Biochemist: This site on a bacterial WYL domain-containing protein mixes hydrophobic side chains with charges, hydroxyls and exposed backbone. How does a helical minibinder cover such a surface and compensate polar groups for the water they lose?

The target is: MNQIIVDAINNKKMIEFKYNGGVRIVEPHCYGISTAGNESLRAYQVDGYSSSDPKDMKLFTLSKASDISLLEKHFDGPRPEYVRGDSAMSHIYCEL

The starting binder is: MSEEERELEEGLRELREKYGEEAERGFLEALARPDLPDMSDDDYEPLFWDMAYPFSIRDKELAVRLFRVFMAIGRRRRREARQ

Backbone model:
């Protein structure tokens, strides 16, 4: 369990990490274990590299993430499309 | 028809009936990716859940059924590509 991600969710802080060849800046929303057993993060990407729609709610497989760091910048709270109890998760450690 | 194929057909029909042809097309396009056999499990699980996010919040049972089929097809295609 990654305490940086837990702290970011609890304090509504953005995080930054490298993922699939690029840096991502995201608003973390739900942190847990996916239905396939992978440590995963549902987060709204606000900036950085994206091969698809850049500003969107995305599921990140944390084993593919590196250099996860807590940013000082806060966000207001969950995005309008967010619903608690993410269907992609079999177990949730922390969520907005 | 195999059980896997039956579950796919039934799940796709329900997806189309409840959430429209665009949702069904999204699922089929994810399955038809030419790079799917080369993906690791870690690569293609998020592919499904990003595609399903619009409906999975409201219909977890359908999403889980479709997820199982999606993963099974991907594993089979990877296995077949290695032969």
């Amino acid at each position: 369990m990654n305490q940086i991600i837990v702290d970011a969710i609890n304090n509504k802080k953005m995080i930054e990490f490298k993922y699939n060849g690029g840096v991502r800046i995201v608003e973390p929303h739900c942190y847990g274990i996916s239905t396939a057993g992978n440590e995963s993060l549902r987060a709204y990407q606000v900036d950085g590299y994206s091969s698809s729609d850049p500003k969107d709610m995305k599921l990140f497989t944390l084993s593919k993430a590196s250099d996860i760091s807590l940013l000082e910048k806060h966000f207001d709270g969950p995005r309008p499309e967010y619903v608690r109890g993410d269907s992609a998760m079999s177990h949730i450690y922390c969520e907005l | 028809m195999s059980e896997e194929e039956r579950e796919l057909e039934e799940g796709l029909r329900e997806l189309r009936e409840k959430y429209g042809e665009e949702a069904e097309r999204g699922f089929l396009e994810a399955l038809a990716r030419p790079d799917l056999p080369d993906m690791s499990d870690d690569d293609y699980e998020p592919l499904f859940w990003d595609m399903a996010y619009p409906f999975s919040i409201r219909d977890k049972e359908l999403a889980v059924r479709l997820f199982r089929v999606f993963m099974a097809i991907g594993r089979r295609r990877r296995r077949e590509a290695r032969q």

Structural biologist: We can follow it swap by swap, comparing each variant with the incumbent, the best design so far. All structures and outcomes here are computed, not measured. The starting binder has no reliable predicted placement.

Biochemist: What does E45Y+K60H do to the binder?

Structural biologist: It is computed to be unfavorable. Helix 3 trades an acid for an aromatic ring, and helix 4 a lysine for histidine. Neither design docks convincingly, so contacts cannot explain the result. The start remains the incumbent.

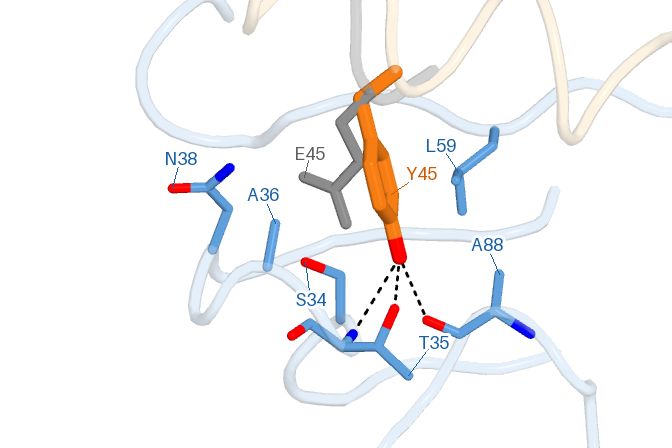
E45Y near target S34, T35, A36 and N38, with the old side chain gray, the new one orange and target residues blue. The close-ups each come from a single predicted structure, whose polar contacts are dashed; the text goes by what most predictions agree on, which may be fewer bonds.

Biochemist: And D50N, in helix 3?

Structural biologist: It is predicted to stabilize the complex and becomes the incumbent. A defined pose appears, with N50 hydrogen-bonding to the backbone of target L59. Unlike aspartate, an amide can donate hydrogen bonds and is cheaper to bury, which may suit this strand.

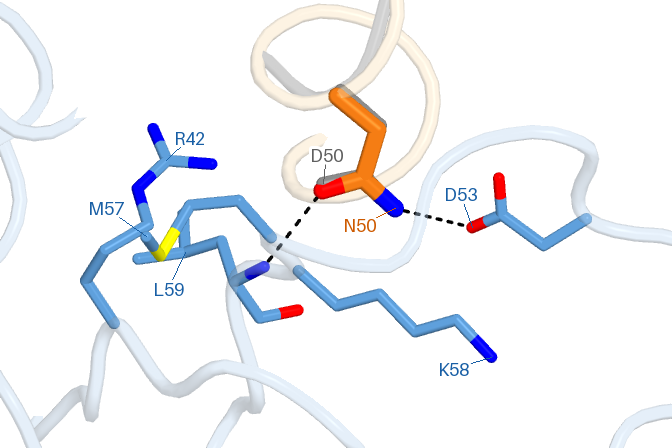
D50N beside target R42, M57, K58 and L59.

Biochemist: What about D42V+P46E in the same helix?

Structural biologist: The pair is expected to help, and both carry forward. P46 only grazes the target, whereas E46 hydrogen-bonds to target Y19 and T61, including the T61 backbone, and forms a salt bridge with target K64. V42 gives up aspartate's hydrogen bonds to target N38 and T61, resting against T61 and K64. The glutamate looks important, but this variant does not separate the swaps.

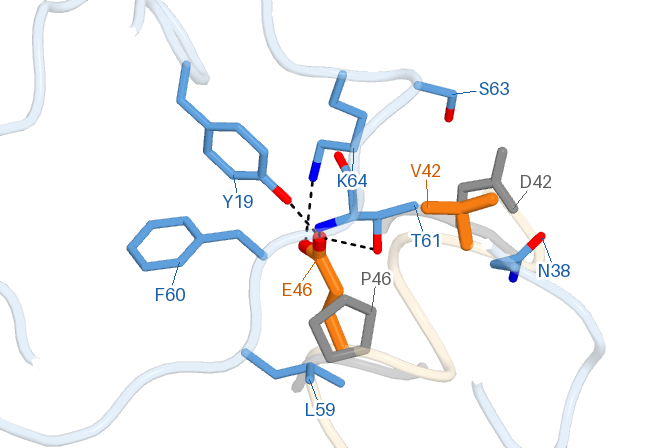
D42V+P46E with target Y19, N38, T61 and K64.

Biochemist: How does W49Y+Y53P fare?

Structural biologist: It is predicted to destabilize the complex greatly, leaving no dependable pose. In the incumbent, W49 lies against target L59, S87 and A88, and Y53 against target R42 and M57. Shrinking one ring and removing the other probably costs packing, and proline may also distort helix 3.

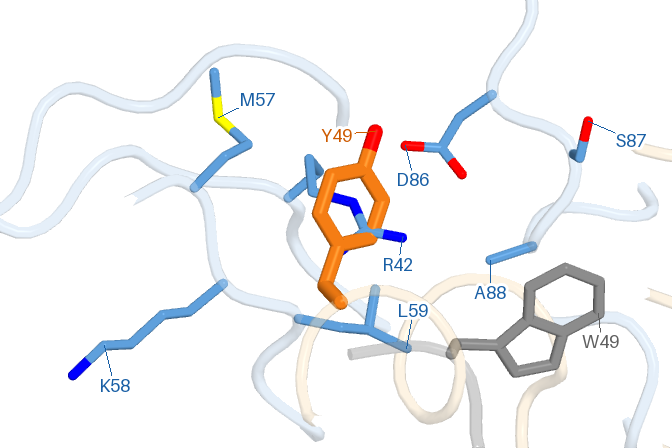
W49Y laid onto the earlier design's pose, near target L59, S87 and A88.

Biochemist: And Y53R+K60N?

Structural biologist: This is computed to be strongly unfavorable, again without a clear placement. Arginine would put positive charge where tyrosine meets target R42, and asparagine may fall short of target S87, which K60 touches. Either could be responsible.

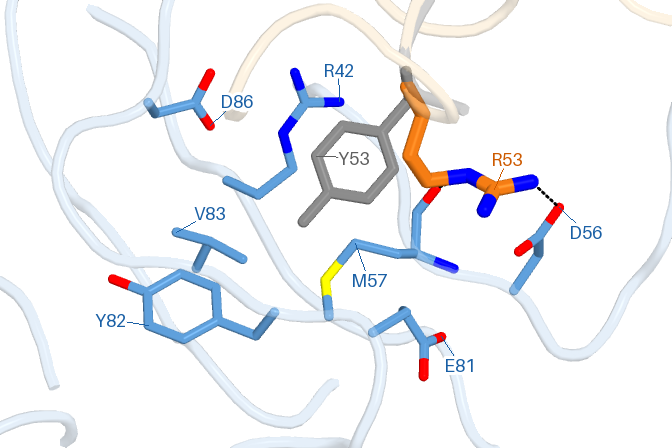
Y53R with target R42, M57, E81 and D86.

Biochemist: What happens with P54K+K60R?

Structural biologist: The combination is computed to be favorable, and both swaps stay. Position 54 makes no lasting contact before or after, though replacing proline may regularize helix 3. R60 still touches target S87 and adds hydrogen bonds to its backbone and to target T35. Binder N50 and the W49 backbone now bond to target R42, and Y53 to the target E81 backbone, while binder E45 releases target A36.

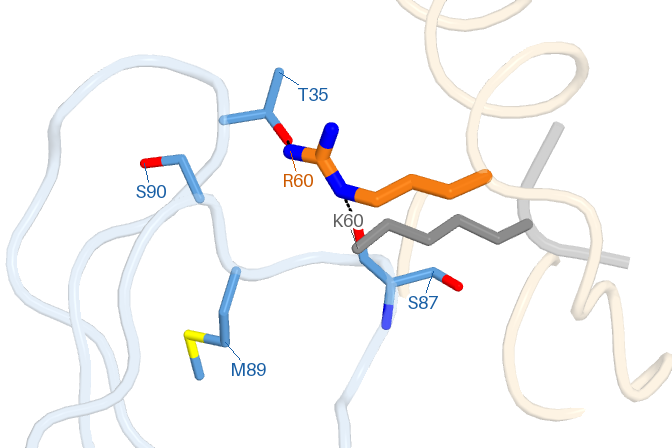
K60R near target T35, S87 and M89.

Biochemist: What of E46F alone?

Structural biologist: It is expected to hurt badly. Phenylalanine leans on target Y19 and L59 but forfeits the hydrogen bonds to target Y19 and T61 and the salt bridge to K64. Nonpolar contact apparently cannot replace that polar network.

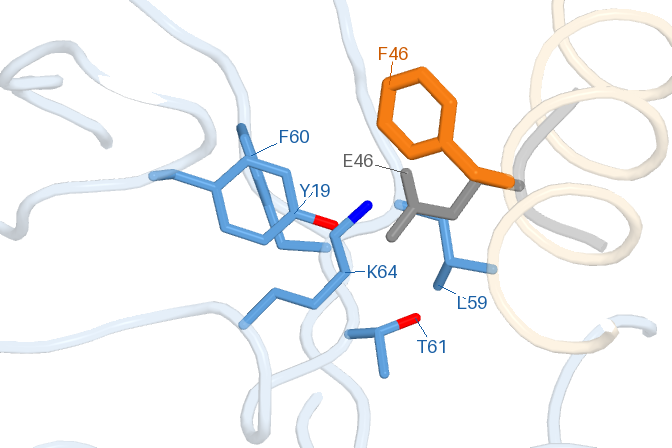
E46F among target Y19, L59, T61 and K64.

Biochemist: And going back to lysine, R60K?

Structural biologist: The prediction is essentially unchanged, so R60 stays. Lysine bonds to the backbone of target M89 in place of arginine's links to T35 and S87. Either long cation seems adequate, which suggests that P54K contributes to the earlier gain.

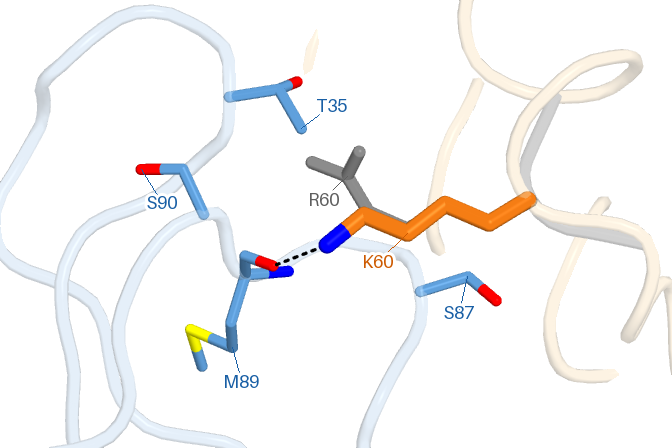
R60K beside target T35, S87 and M89.

Biochemist: How about N50E+Y53I?

Structural biologist: That variant is predicted to destabilize the complex severely. E50 keeps the bond to the target L59 backbone but loses target R42, despite their opposite charges. I53 retains much of the packing but, lacking a hydroxyl, drops the bonds to the backbone of target E81 and V83. Both losses may matter.

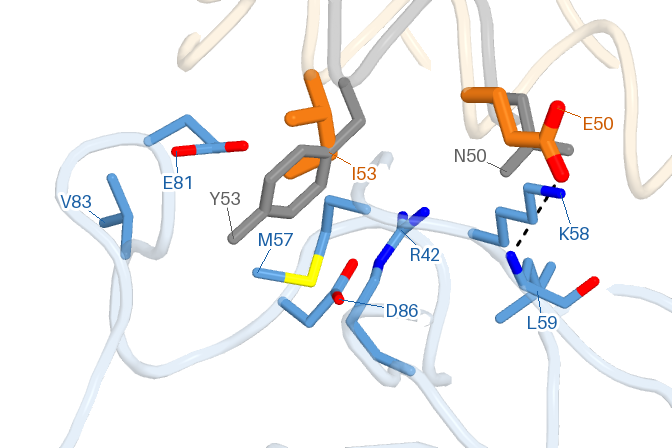
N50E+Y53I with target R42, L59, E81 and V83.

Biochemist: And E46L+R58N?

Structural biologist: It is computed to be unfavorable. Leucine sits against target L59 and F60 without any of glutamate's polar bonds. In the binder's loop, R58 contacts target V83, whereas N58 merely brushes target S87. The result echoes E46F, although the loop swap may share the blame.

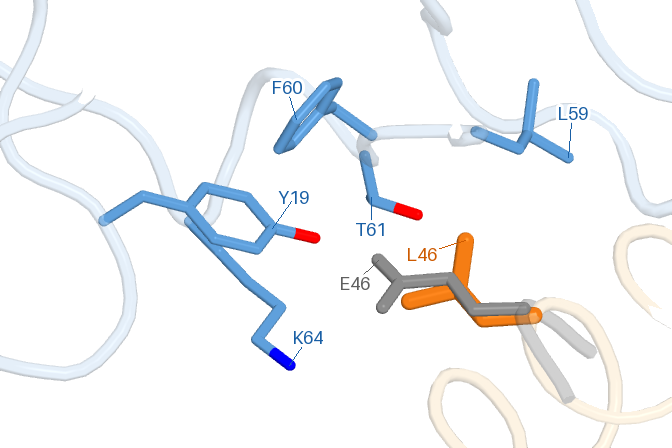
E46L near target Y19, L59, F60 and K64.

Biochemist: What does Y44L do?

Structural biologist: It is expected to help and joins the incumbent. Neither side chain at this helix 3 position consistently reaches the target. Elsewhere, the binder R58 backbone gains a hydrogen bond to target S87 while R60 loses its packing there. These contacts do not readily explain the gain.

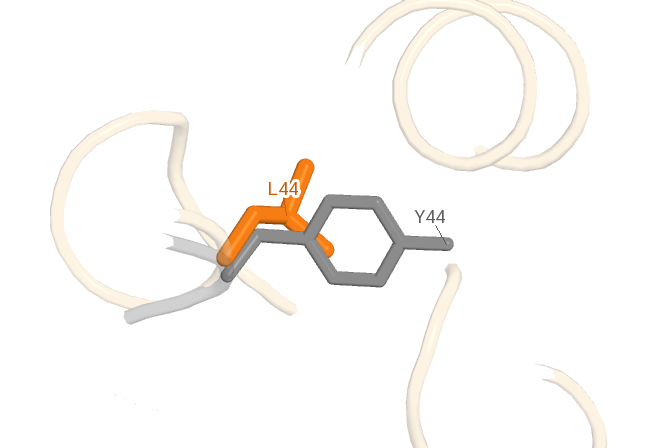
Y44L, with no target residue close enough to draw.

Biochemist: And A30I, in helix 2?

Structural biologist: It is computed to be about neutral and is not adopted. The added bulk lies away from the interface.

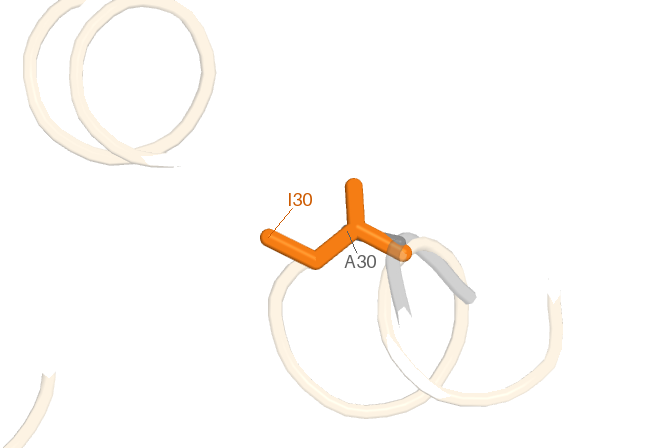
A30I, with no target residue in range.

Biochemist: What about reversing a charge in helix 1, E7R?

Structural biologist: It is expected neither to help nor to hurt, so the incumbent stands. Neither residue engages the target steadily.

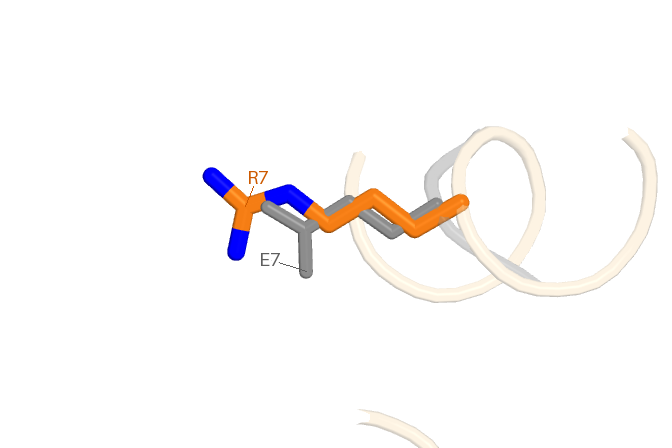
E7R, without any nearby target residue to show.

Biochemist: How does D43E+E45V+R60L come out?

Structural biologist: It is computed to be highly unfavorable, with no trustworthy pose. In the incumbent, D43 pairs with target K64, E45 hydrogen-bonds to target S34 and N38, and R60 to target T35 and the S87 and M89 backbone. Valine and leucine side chains cannot make such bonds, a plausible cause, though no swap is isolated.

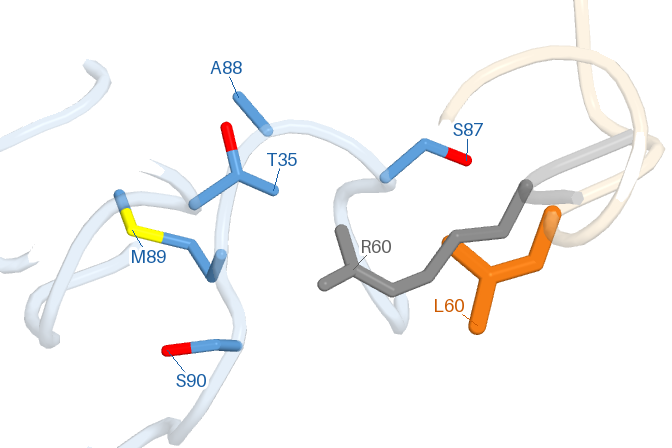
R60L with target T35, S87 and M89.

Biochemist: And V64M+F67G, in helix 4?

Structural biologist: Predicted stability is about level, and neither swap is kept. Methionine touches target T35 as valine does, while glycine abandons the ring's contact with target T35 and A36. This patch seems tolerant.

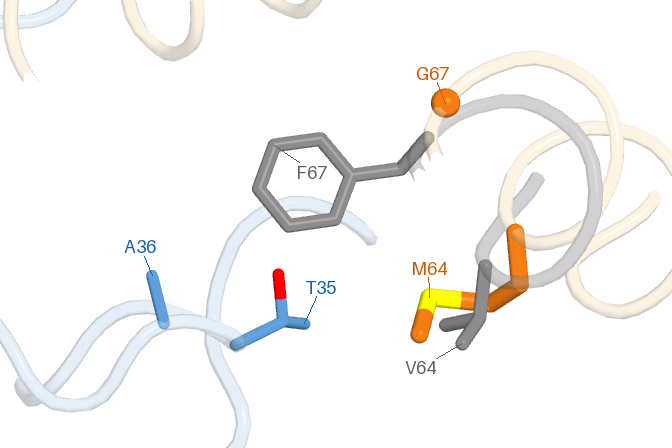
V64M+F67G beside target T35 and A36.

Biochemist: What about E46D+W49E+R60T?

Structural biologist: Together they are expected to hurt greatly, and the placement becomes uncertain. Aspartate may be too short for target Y19, T61 and K64. Glutamate puts charge where tryptophan covers target L59 and A88, and threonine lacks arginine's reach toward target T35. Their separate costs are unknown.

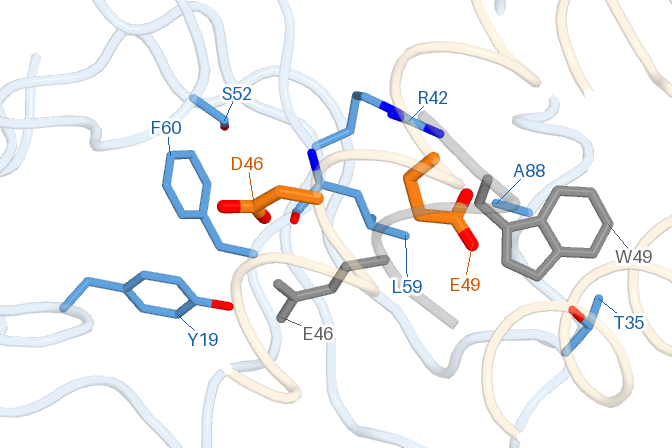
E46D+W49E with target Y19, R42, L59 and A88.

Biochemist: And E5R+A30I+V42Q?

Structural biologist: This variant is predicted to stabilize the complex and becomes the incumbent. Where valine only rests against target T61 and K64, Q42 keeps the T61 contact and hydrogen-bonds to target N38 and S63. Binder E45 also regains target A36. Positions 5 and 30 make no persistent contact, and A30I alone is neutral, so glutamine is the likeliest contributor, though E5R cannot be excluded.

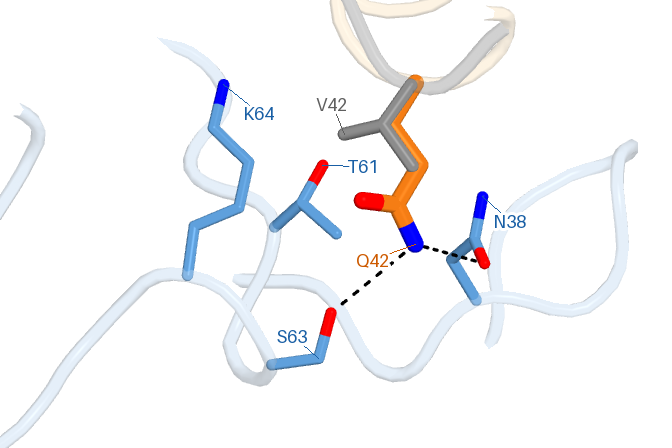
V42Q among target N38, T61, S63 and K64.

Biochemist: Which design is best overall?

Structural biologist: That one, which is predicted to form a far more favorable complex than the start, with a confidently modelled interface. It carries E5R+A30I+D42Q+Y44L+P46E+D50N+P54K+K60R.

Its sequence is: MSEERRELEEGLRELREKYGEEAERGFLEILARPDLPDMSDQDLEELFWNMAYKFSIRDRELAVRLFRVFMAIGRRRRREARQ

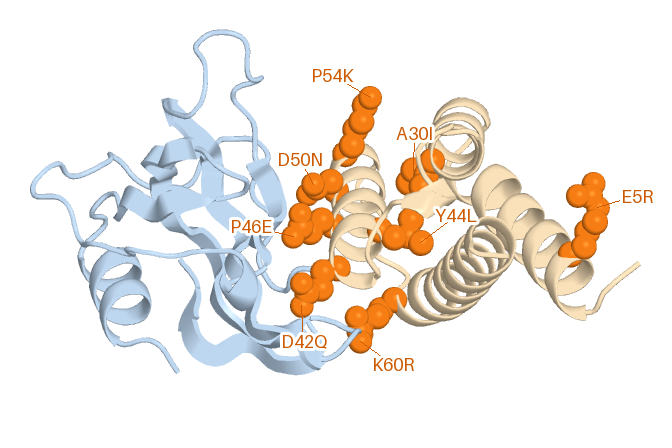
The final complex, with the target pale blue, the binder pale orange and side chains that differ from the start as orange spheres.

Biochemist: So what does this target want from a binder?

Structural biologist: The predictions favor an interface carried by helix 3, with polar groups matched to partners alongside large aromatics. They favor glutamate at 46 for target Y19, T61 and K64, and a neutral amide at 50 for target R42 and the L59 backbone. Binder W49 covers target L59 and A88, while Y53 offers both a ring and a hydroxyl. Binder Q42, D43 and E45 extend the polar network, and either arginine or lysine serves at 60. Off the interface, leucine is preferred to tyrosine at 44.

The predictions disfavor hydrophobic replacements at 46 and aspartate at 50. Judging from combined swaps, they also argue against proline at 46 or 54, removing the charges at 45 and 60, and giving up W49 or Y53.